Side-chain substitutions in a nanobody against a bacterial DUF3764 domain-containing protein

The target, a DUF3764 domain-containing protein: MKIIINVRITQGYEKWVELFHSADAVREEYGVTVLAYGHDKDDESNVYQVIEIESMERMQEAMSNPELQKMRTDAGVDLDSQKITFLVE

The starting binder, a nanobody: QWQLVESGGGLVQAGGSLRLSCTASGFPVSGNNMGWYRQTAGNEREWVALIRRDGKTHYADSVKGRFTISRDNAKNTVYLQMNSLKPEDTAVYYCTALRVDKKKYELNYYWGQGTPVTVSS

The site was mostly helical, running from target M56 to D80, with neighbouring loops and the strand residue F86. Numbering is sequential along each chain and follows no antibody scheme. The nanobody's third binding loop, CDR3, covered a hydrophobic patch formed by target M56, M59, M63 and F86. CDR1 and CDR2 met target E61, S64 and P66, while the framework lay against target Q69, T73, L79 and their neighbours.

All structures and binding changes here were computed, and none was confirmed by measurement. Each trial made substitutions in the best binder so far, called the reference, which was initially the starting design.

Trial 1 made V100Y in CDR3. On this prediction, binding would be much weaker. The valine had rested against target M56 and Q60, whereas the tyrosine variant could not be placed reliably on the target. A large ring with a polar tip probably suited this spot less than a compact hydrocarbon.

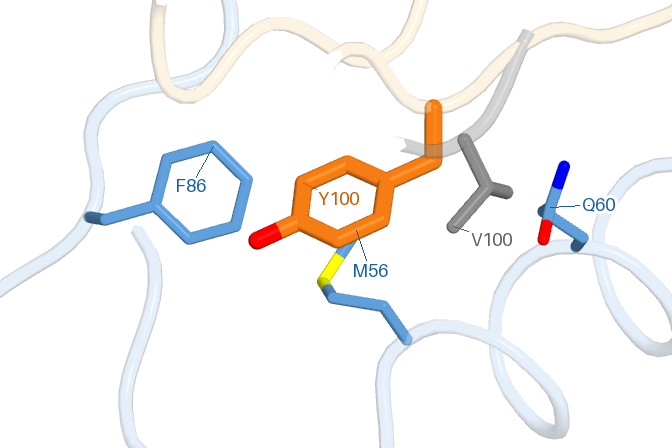
V100Y with target M56, Q60 and F86, showing the old side chain in gray, the new one in orange and target residues in blue. Each close-up shows one of several predicted models, with close polar atoms joined by dashes; a bond that most other predictions lack is treated as absent in the text.

Trial 2 made Y105I, also in CDR3. With this substitution, the binder was expected to bind far worse. Either side chain touched target F86, but isoleucine may have been a poor replacement for contact between aromatic rings. Elsewhere, binder E44 lost its hydrogen bond to target T10 and sat near the like charge of target D78.

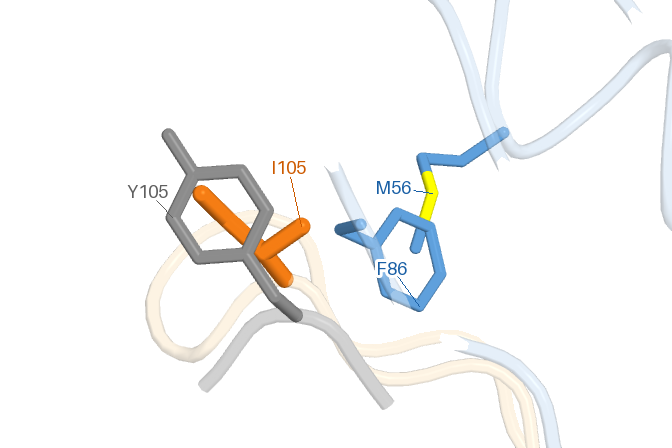
Y105I with target M56 and F86.

Trial 3, K102N in CDR3, was flagged as making little difference to predicted affinity. The lysine had lain along target M56 and E57, forming a salt bridge with the latter. Asparagine still touched the methionine and hydrogen-bonded to the glutamate, so the positive charge appeared dispensable. The reference kept its lysine.

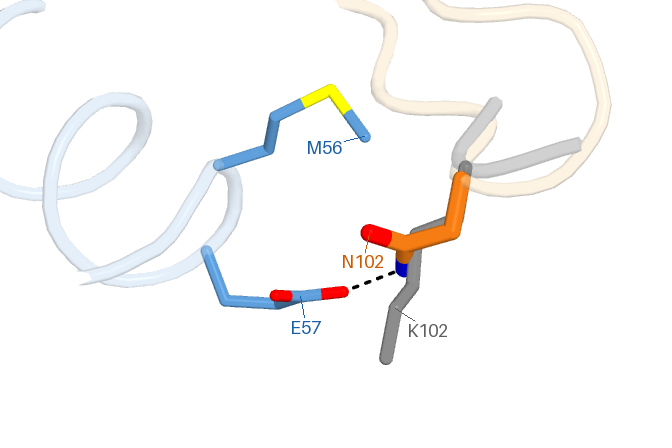
K102N with target M56 and E57.

Trial 4 looked at K102Q, and the predicted call was essentially unchanged binding. Glutamine retained the contact with target M56 but made none with target E57. This suggested that the original salt bridge contributed little, as often happens when water competes for charged groups. The substitution was not kept.

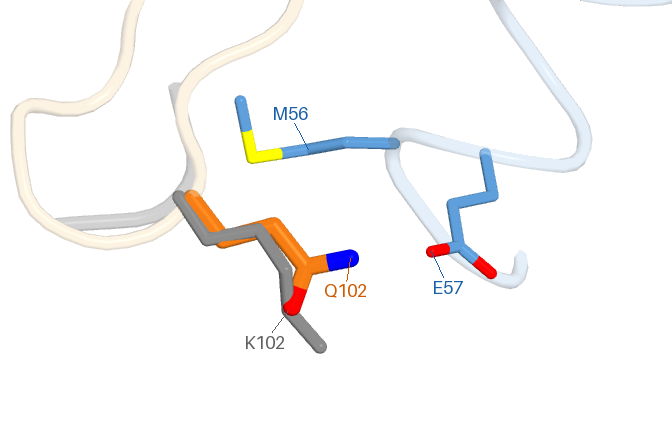
K102Q with target M56 and E57.

Trial 5 combined L98I and D101G in CDR3. In predicted binding, the pair was far inferior to the reference. Binder L98 had contacted target Q60 and M63, with a backbone hydrogen bond to the former, while binder D101 only grazed target M56. The variant had no dependable pose. Glycine may have loosened the loop, but the trial could not separate the substitutions.

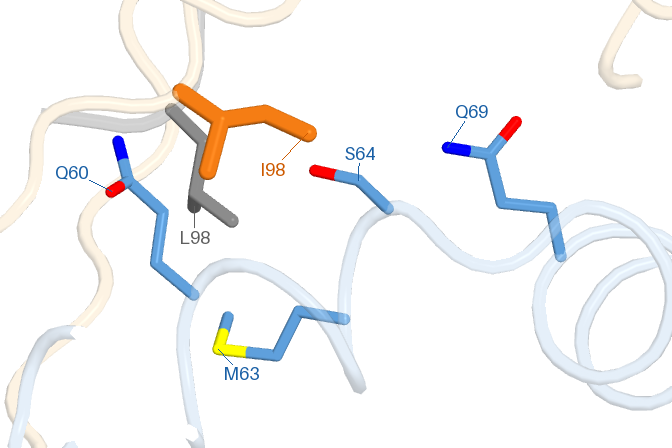
L98I with target Q60, M63, S64 and Q69, the variant laid onto the earlier design's pose.

Trial 6 paired V100D with N108R. On this prediction, the pair would weaken binding greatly. Aspartate put a charge where valine had met target M56 and Q60, and arginine replaced a small amide that hydrogen-bonded to both the backbone and side chain of target Q82. Either could have been costly, and the model gave no trustworthy arrangement to inspect.

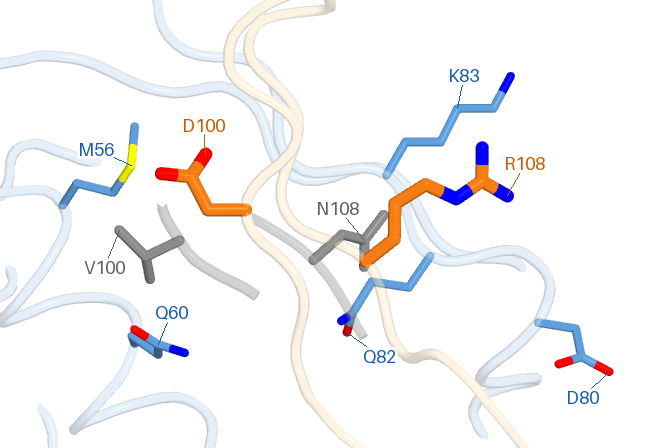
V100D and N108R with target M56, Q60, D80, Q82 and K83.

Trial 7 made L107I in CDR3. With it, the binder was expected to bind far better, and this variant became the reference. Leucine had nestled among target M59, Q60, M63 and F86, and isoleucine exchanged the Q60 contact for target M56. These isomers differ in where they branch, so shape probably improved the fit among the methionines. The hydrogen bond to target Q69 also passed from binder W47 to binder Y37.

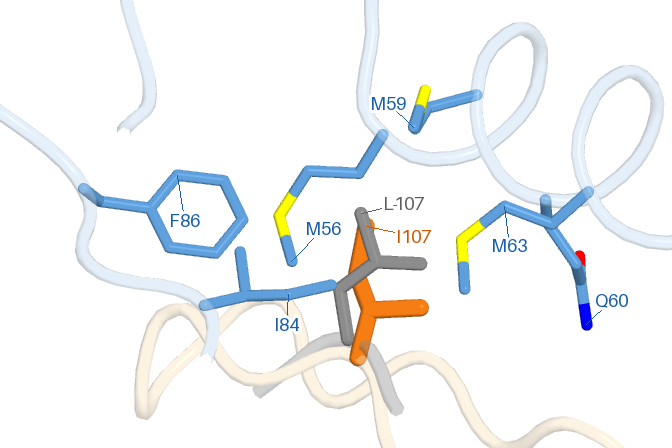
L107I with target M56, M59, Q60, M63, I84 and F86.

Trial 8, R53S in CDR2, was flagged for a predicted loss of affinity. Arginine had formed a salt bridge with target E61 and a hydrogen bond with target Q60. Serine made no lasting contact, presumably because it was too short to reach and had no charge to attract the glutamate.

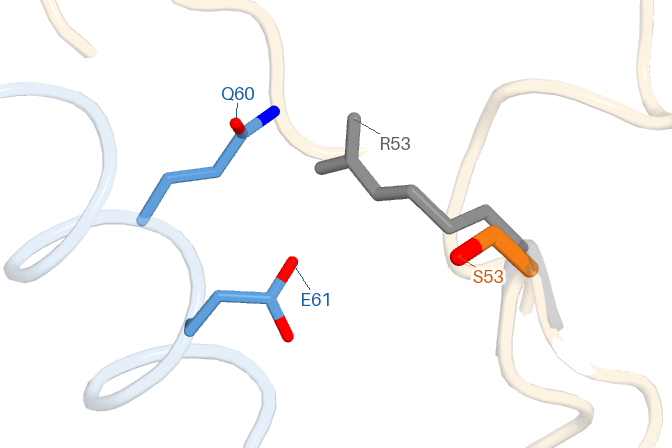
R53S with target Q60 and E61.

Trial 9 examined Y109I in CDR3, and the predicted call was sharply reduced binding. The tyrosine had lain against target M63 and L79 while hydrogen-bonding to target R72. No convincing complex emerged with isoleucine, which is hydrophobic but lacks the reach, ring and hydroxyl that probably served those partners.

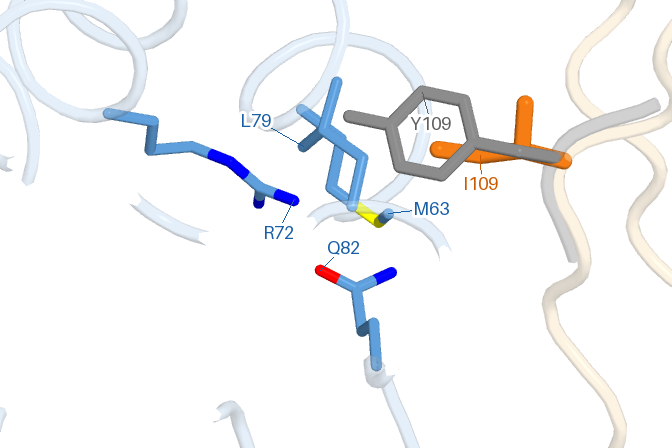
Y109I with target M63, R72, L79 and Q82.

Trial 10 made R53K. In predicted binding, the variant was superior to the reference and replaced it, carrying L107I along. Lysine preserved the salt bridge to target E61 but gave up the hydrogen bond to target Q60. Taken with the serine result, this pointed to charge as the useful feature. The contacts did not clearly explain why lysine beat arginine.

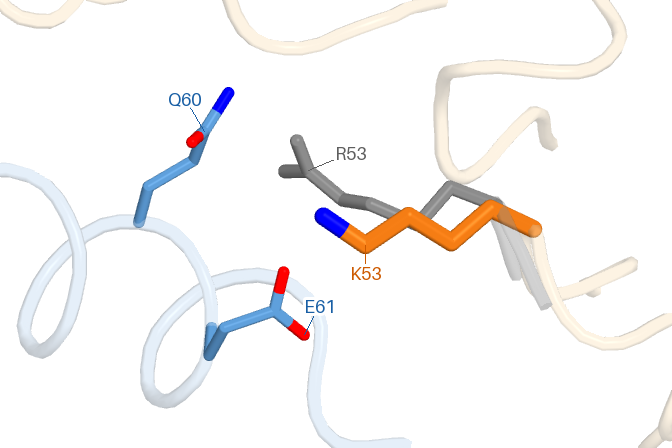
R53K with target Q60 and E61.

Trial 11 made N33L in CDR1. On this prediction, binding would be far weaker. Leucine still touched target S64 but could not reproduce asparagine's hydrogen bond to target E61, plausibly leaving that carboxylate less well satisfied. Binder E44 also lost its contacts with target T10, G76 and V77, so the effect may have spread across the interface.

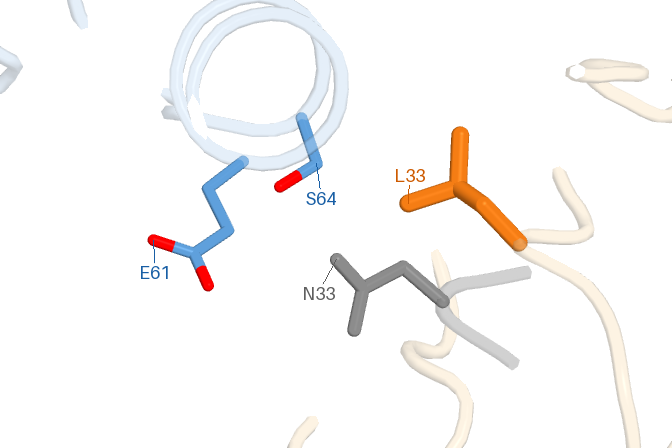
N33L with target E61 and S64.

Trial 12 combined V100H and Y105I. With both made, the binder was expected to bind much worse. The original side chains had covered target M56, Q60 and F86, and the variant's position was too uncertain to assign contacts. Y105I had already been damaging alone, so this result said little about the histidine.

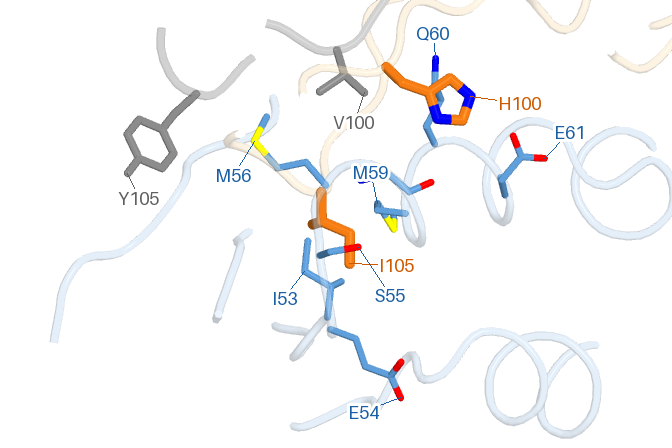
V100H and Y105I with target residues including M56, E57, M59 and Q60, the variant laid onto the earlier design's pose.

Trial 13, Y105P, was flagged for a large predicted loss of affinity. Proline kept the contact with target F86 and also reached target M56, while binder Y109 lost touch with target L79. Proline restricts the backbone, but since isoleucine had also fared badly, the simplest shared explanation was the missing tyrosine ring.

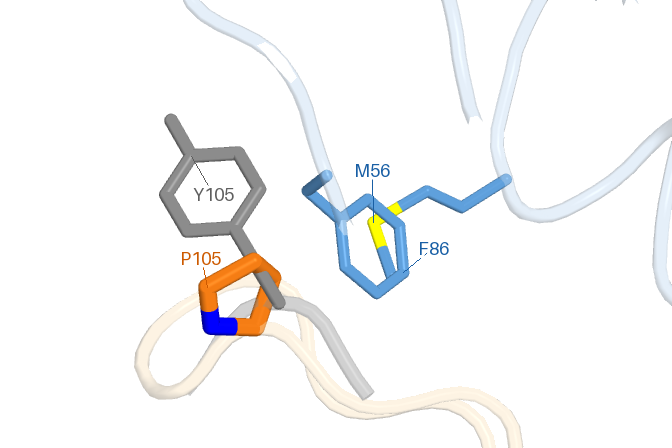
Y105P with target M56 and F86.

Trial 14 looked at V100H alone, and the predicted call was greatly reduced binding. As with tyrosine, replacing the valine beside target M56 and Q60 left no reliable pose. Histidine was therefore harmful in the model even without Y105I, supporting the idea that bulky, polar side chains fitted poorly here.

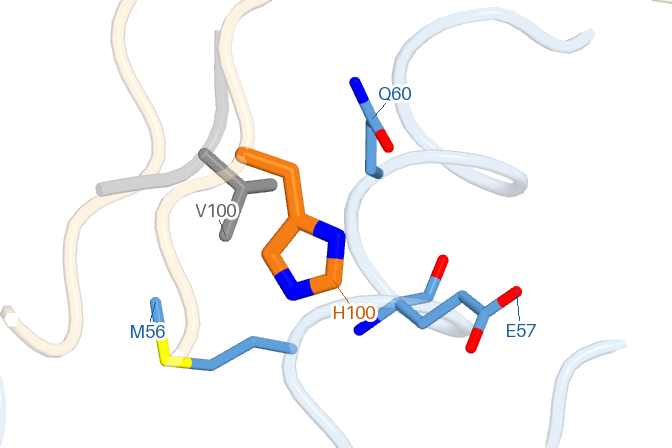
V100H with target M56, E57 and Q60.

Trial 15 combined R52Q in CDR2 with L98I. In predicted binding, the pair was superior to the reference, and both were carried forward. Glutamine gave up arginine's salt bridge to target E61 and only brushed target P66, while isoleucine kept leucine's contacts with target Q60 and M63. Binder N33 gained a hydrogen bond to target S64.

Binder K53 still paired with target E61, which may have made the arginine expendable, but neither substitution could be credited alone. The result also cast suspicion on D101G in trial 5, although the surrounding sequence had changed since then.

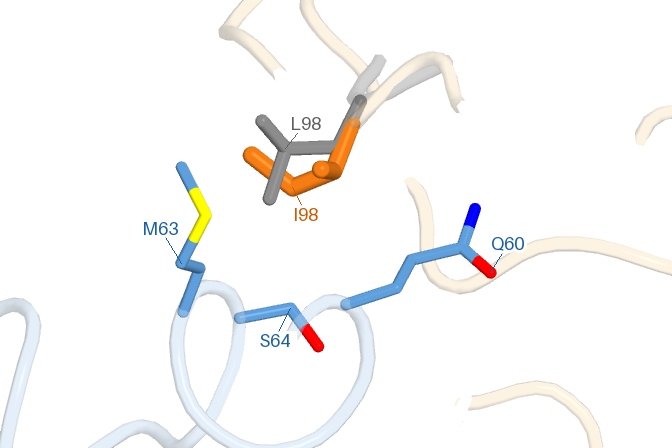
L98I with target Q60, M63 and S64.

Trial 16 paired I107F with Y109F. On this prediction, binding would be weaker. Binder F107 reached target I53 and M56 but left target Q60. Binder F109 stayed against target L79, losing the contact with target M63 and, without a hydroxyl, the hydrogen bond to target R72. Crowding at the first position or lost bonding at the second could have been responsible.

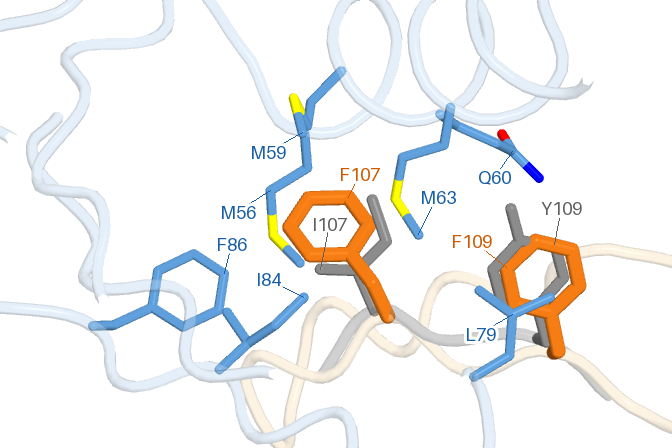
I107F and Y109F with target M56, M59, Q60, M63, L79, I84 and F86.

Trial 17 made I107W. With this substitution, the binder was expected to bind far worse. Tryptophan retained most of isoleucine's partners and extended to target I3, I53 and M56. However, binder N108 lost its hydrogen bond to target Q82, and framework contacts with target V77 and D80 fell away. Accommodating the large ring probably disturbed how the rest of the nanobody sat.

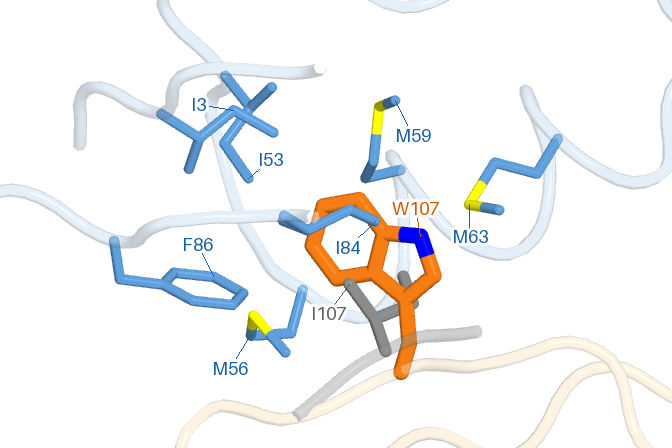
I107W with target I3, I53, M56, M59, M63, I84 and F86.

Trial 18, V100F, was flagged for a predicted drop in affinity. Phenylalanine kept valine's contacts with target M56 and Q60 and added target E57, against which binder K102 no longer rested. The penalty was milder than those seen earlier for tyrosine and histidine, consistent with bulk being unwelcome and polar bulk more so.

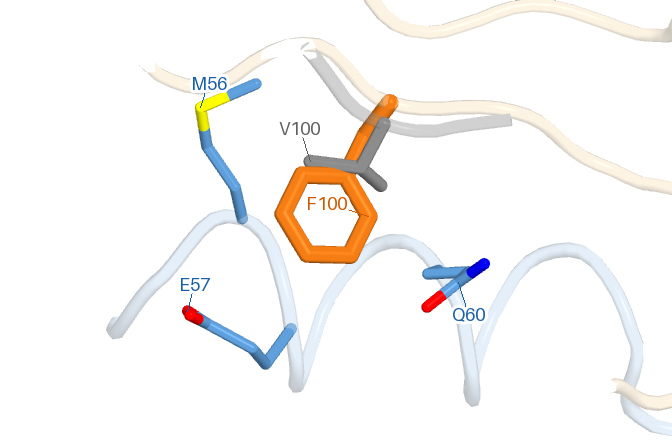
V100F with target M56, E57 and Q60.

Trial 19 examined L50W in CDR2, and the predicted call was about equal binding. Leucine had touched target P66. Tryptophan instead lay against target S64 and Q69 and hydrogen-bonded to the serine's backbone. There seemed to be room for the ring, but its new contacts brought no net benefit, and the reference kept leucine.

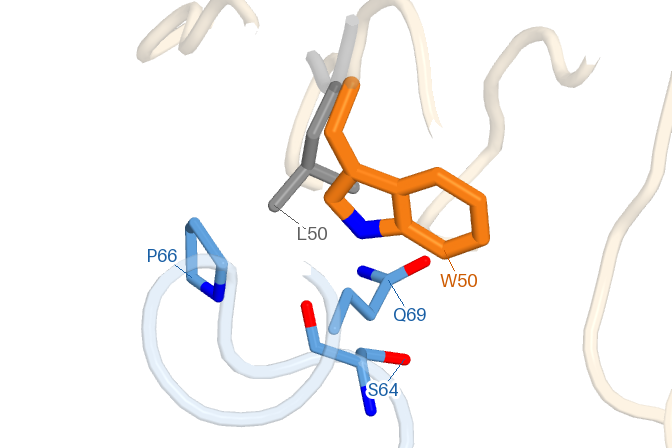
L50W with target S64, P66 and Q69.

The best design overall came from trial 15. It carried R52Q, R53K, L98I and L107I, had a confidently modelled interface, and was predicted to bind far better than the start.

Its sequence: QWQLVESGGGLVQAGGSLRLSCTASGFPVSGNNMGWYRQTAGNEREWVALIQKDGKTHYADSVKGRFTISRDNAKNTVYLQMNSLKPEDTAVYYCTAIRVDKKKYEINYYWGQGTPVTVSS

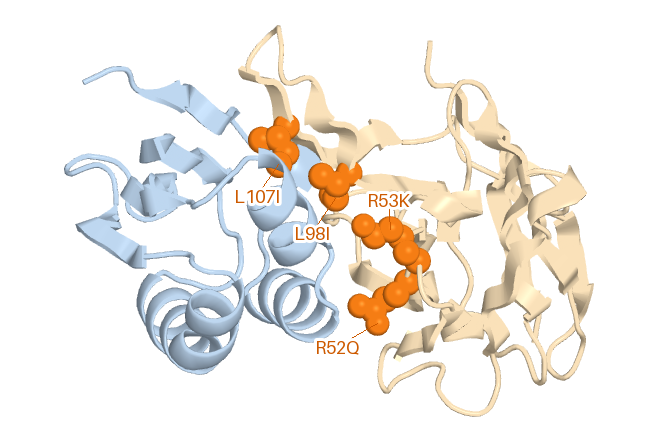
The whole final complex, with the target in pale blue, the binder in pale orange and side chains that differ from the start as orange spheres.

Against this target, the predictions favored a closely fitted CDR3 over the hydrophobic patch. That meant isoleucine at binder 107 against target M59, M63 and F86, and a compact valine at binder 100 beside target M56. Tyrosine was preferred at binder 105, next to target F86, and at binder 109, where it spanned target M63, L79 and R72. Around target E61, the predictions favored a hydrogen-bonding asparagine at binder 33 and a positive charge, preferably lysine, at binder 53. Binder Q52 and I98 were supported only as a pair, while binder 50 and 102 tolerated the alternatives tried.

The changes to avoid in the binder, on these predictions, were rings at 100, tryptophan at 107, non-aromatic replacements at 105 or 109, and removal of the partners for target E61 at 33 and 53. Matching the target's shape and polarity appeared to matter more than touching more of its surface.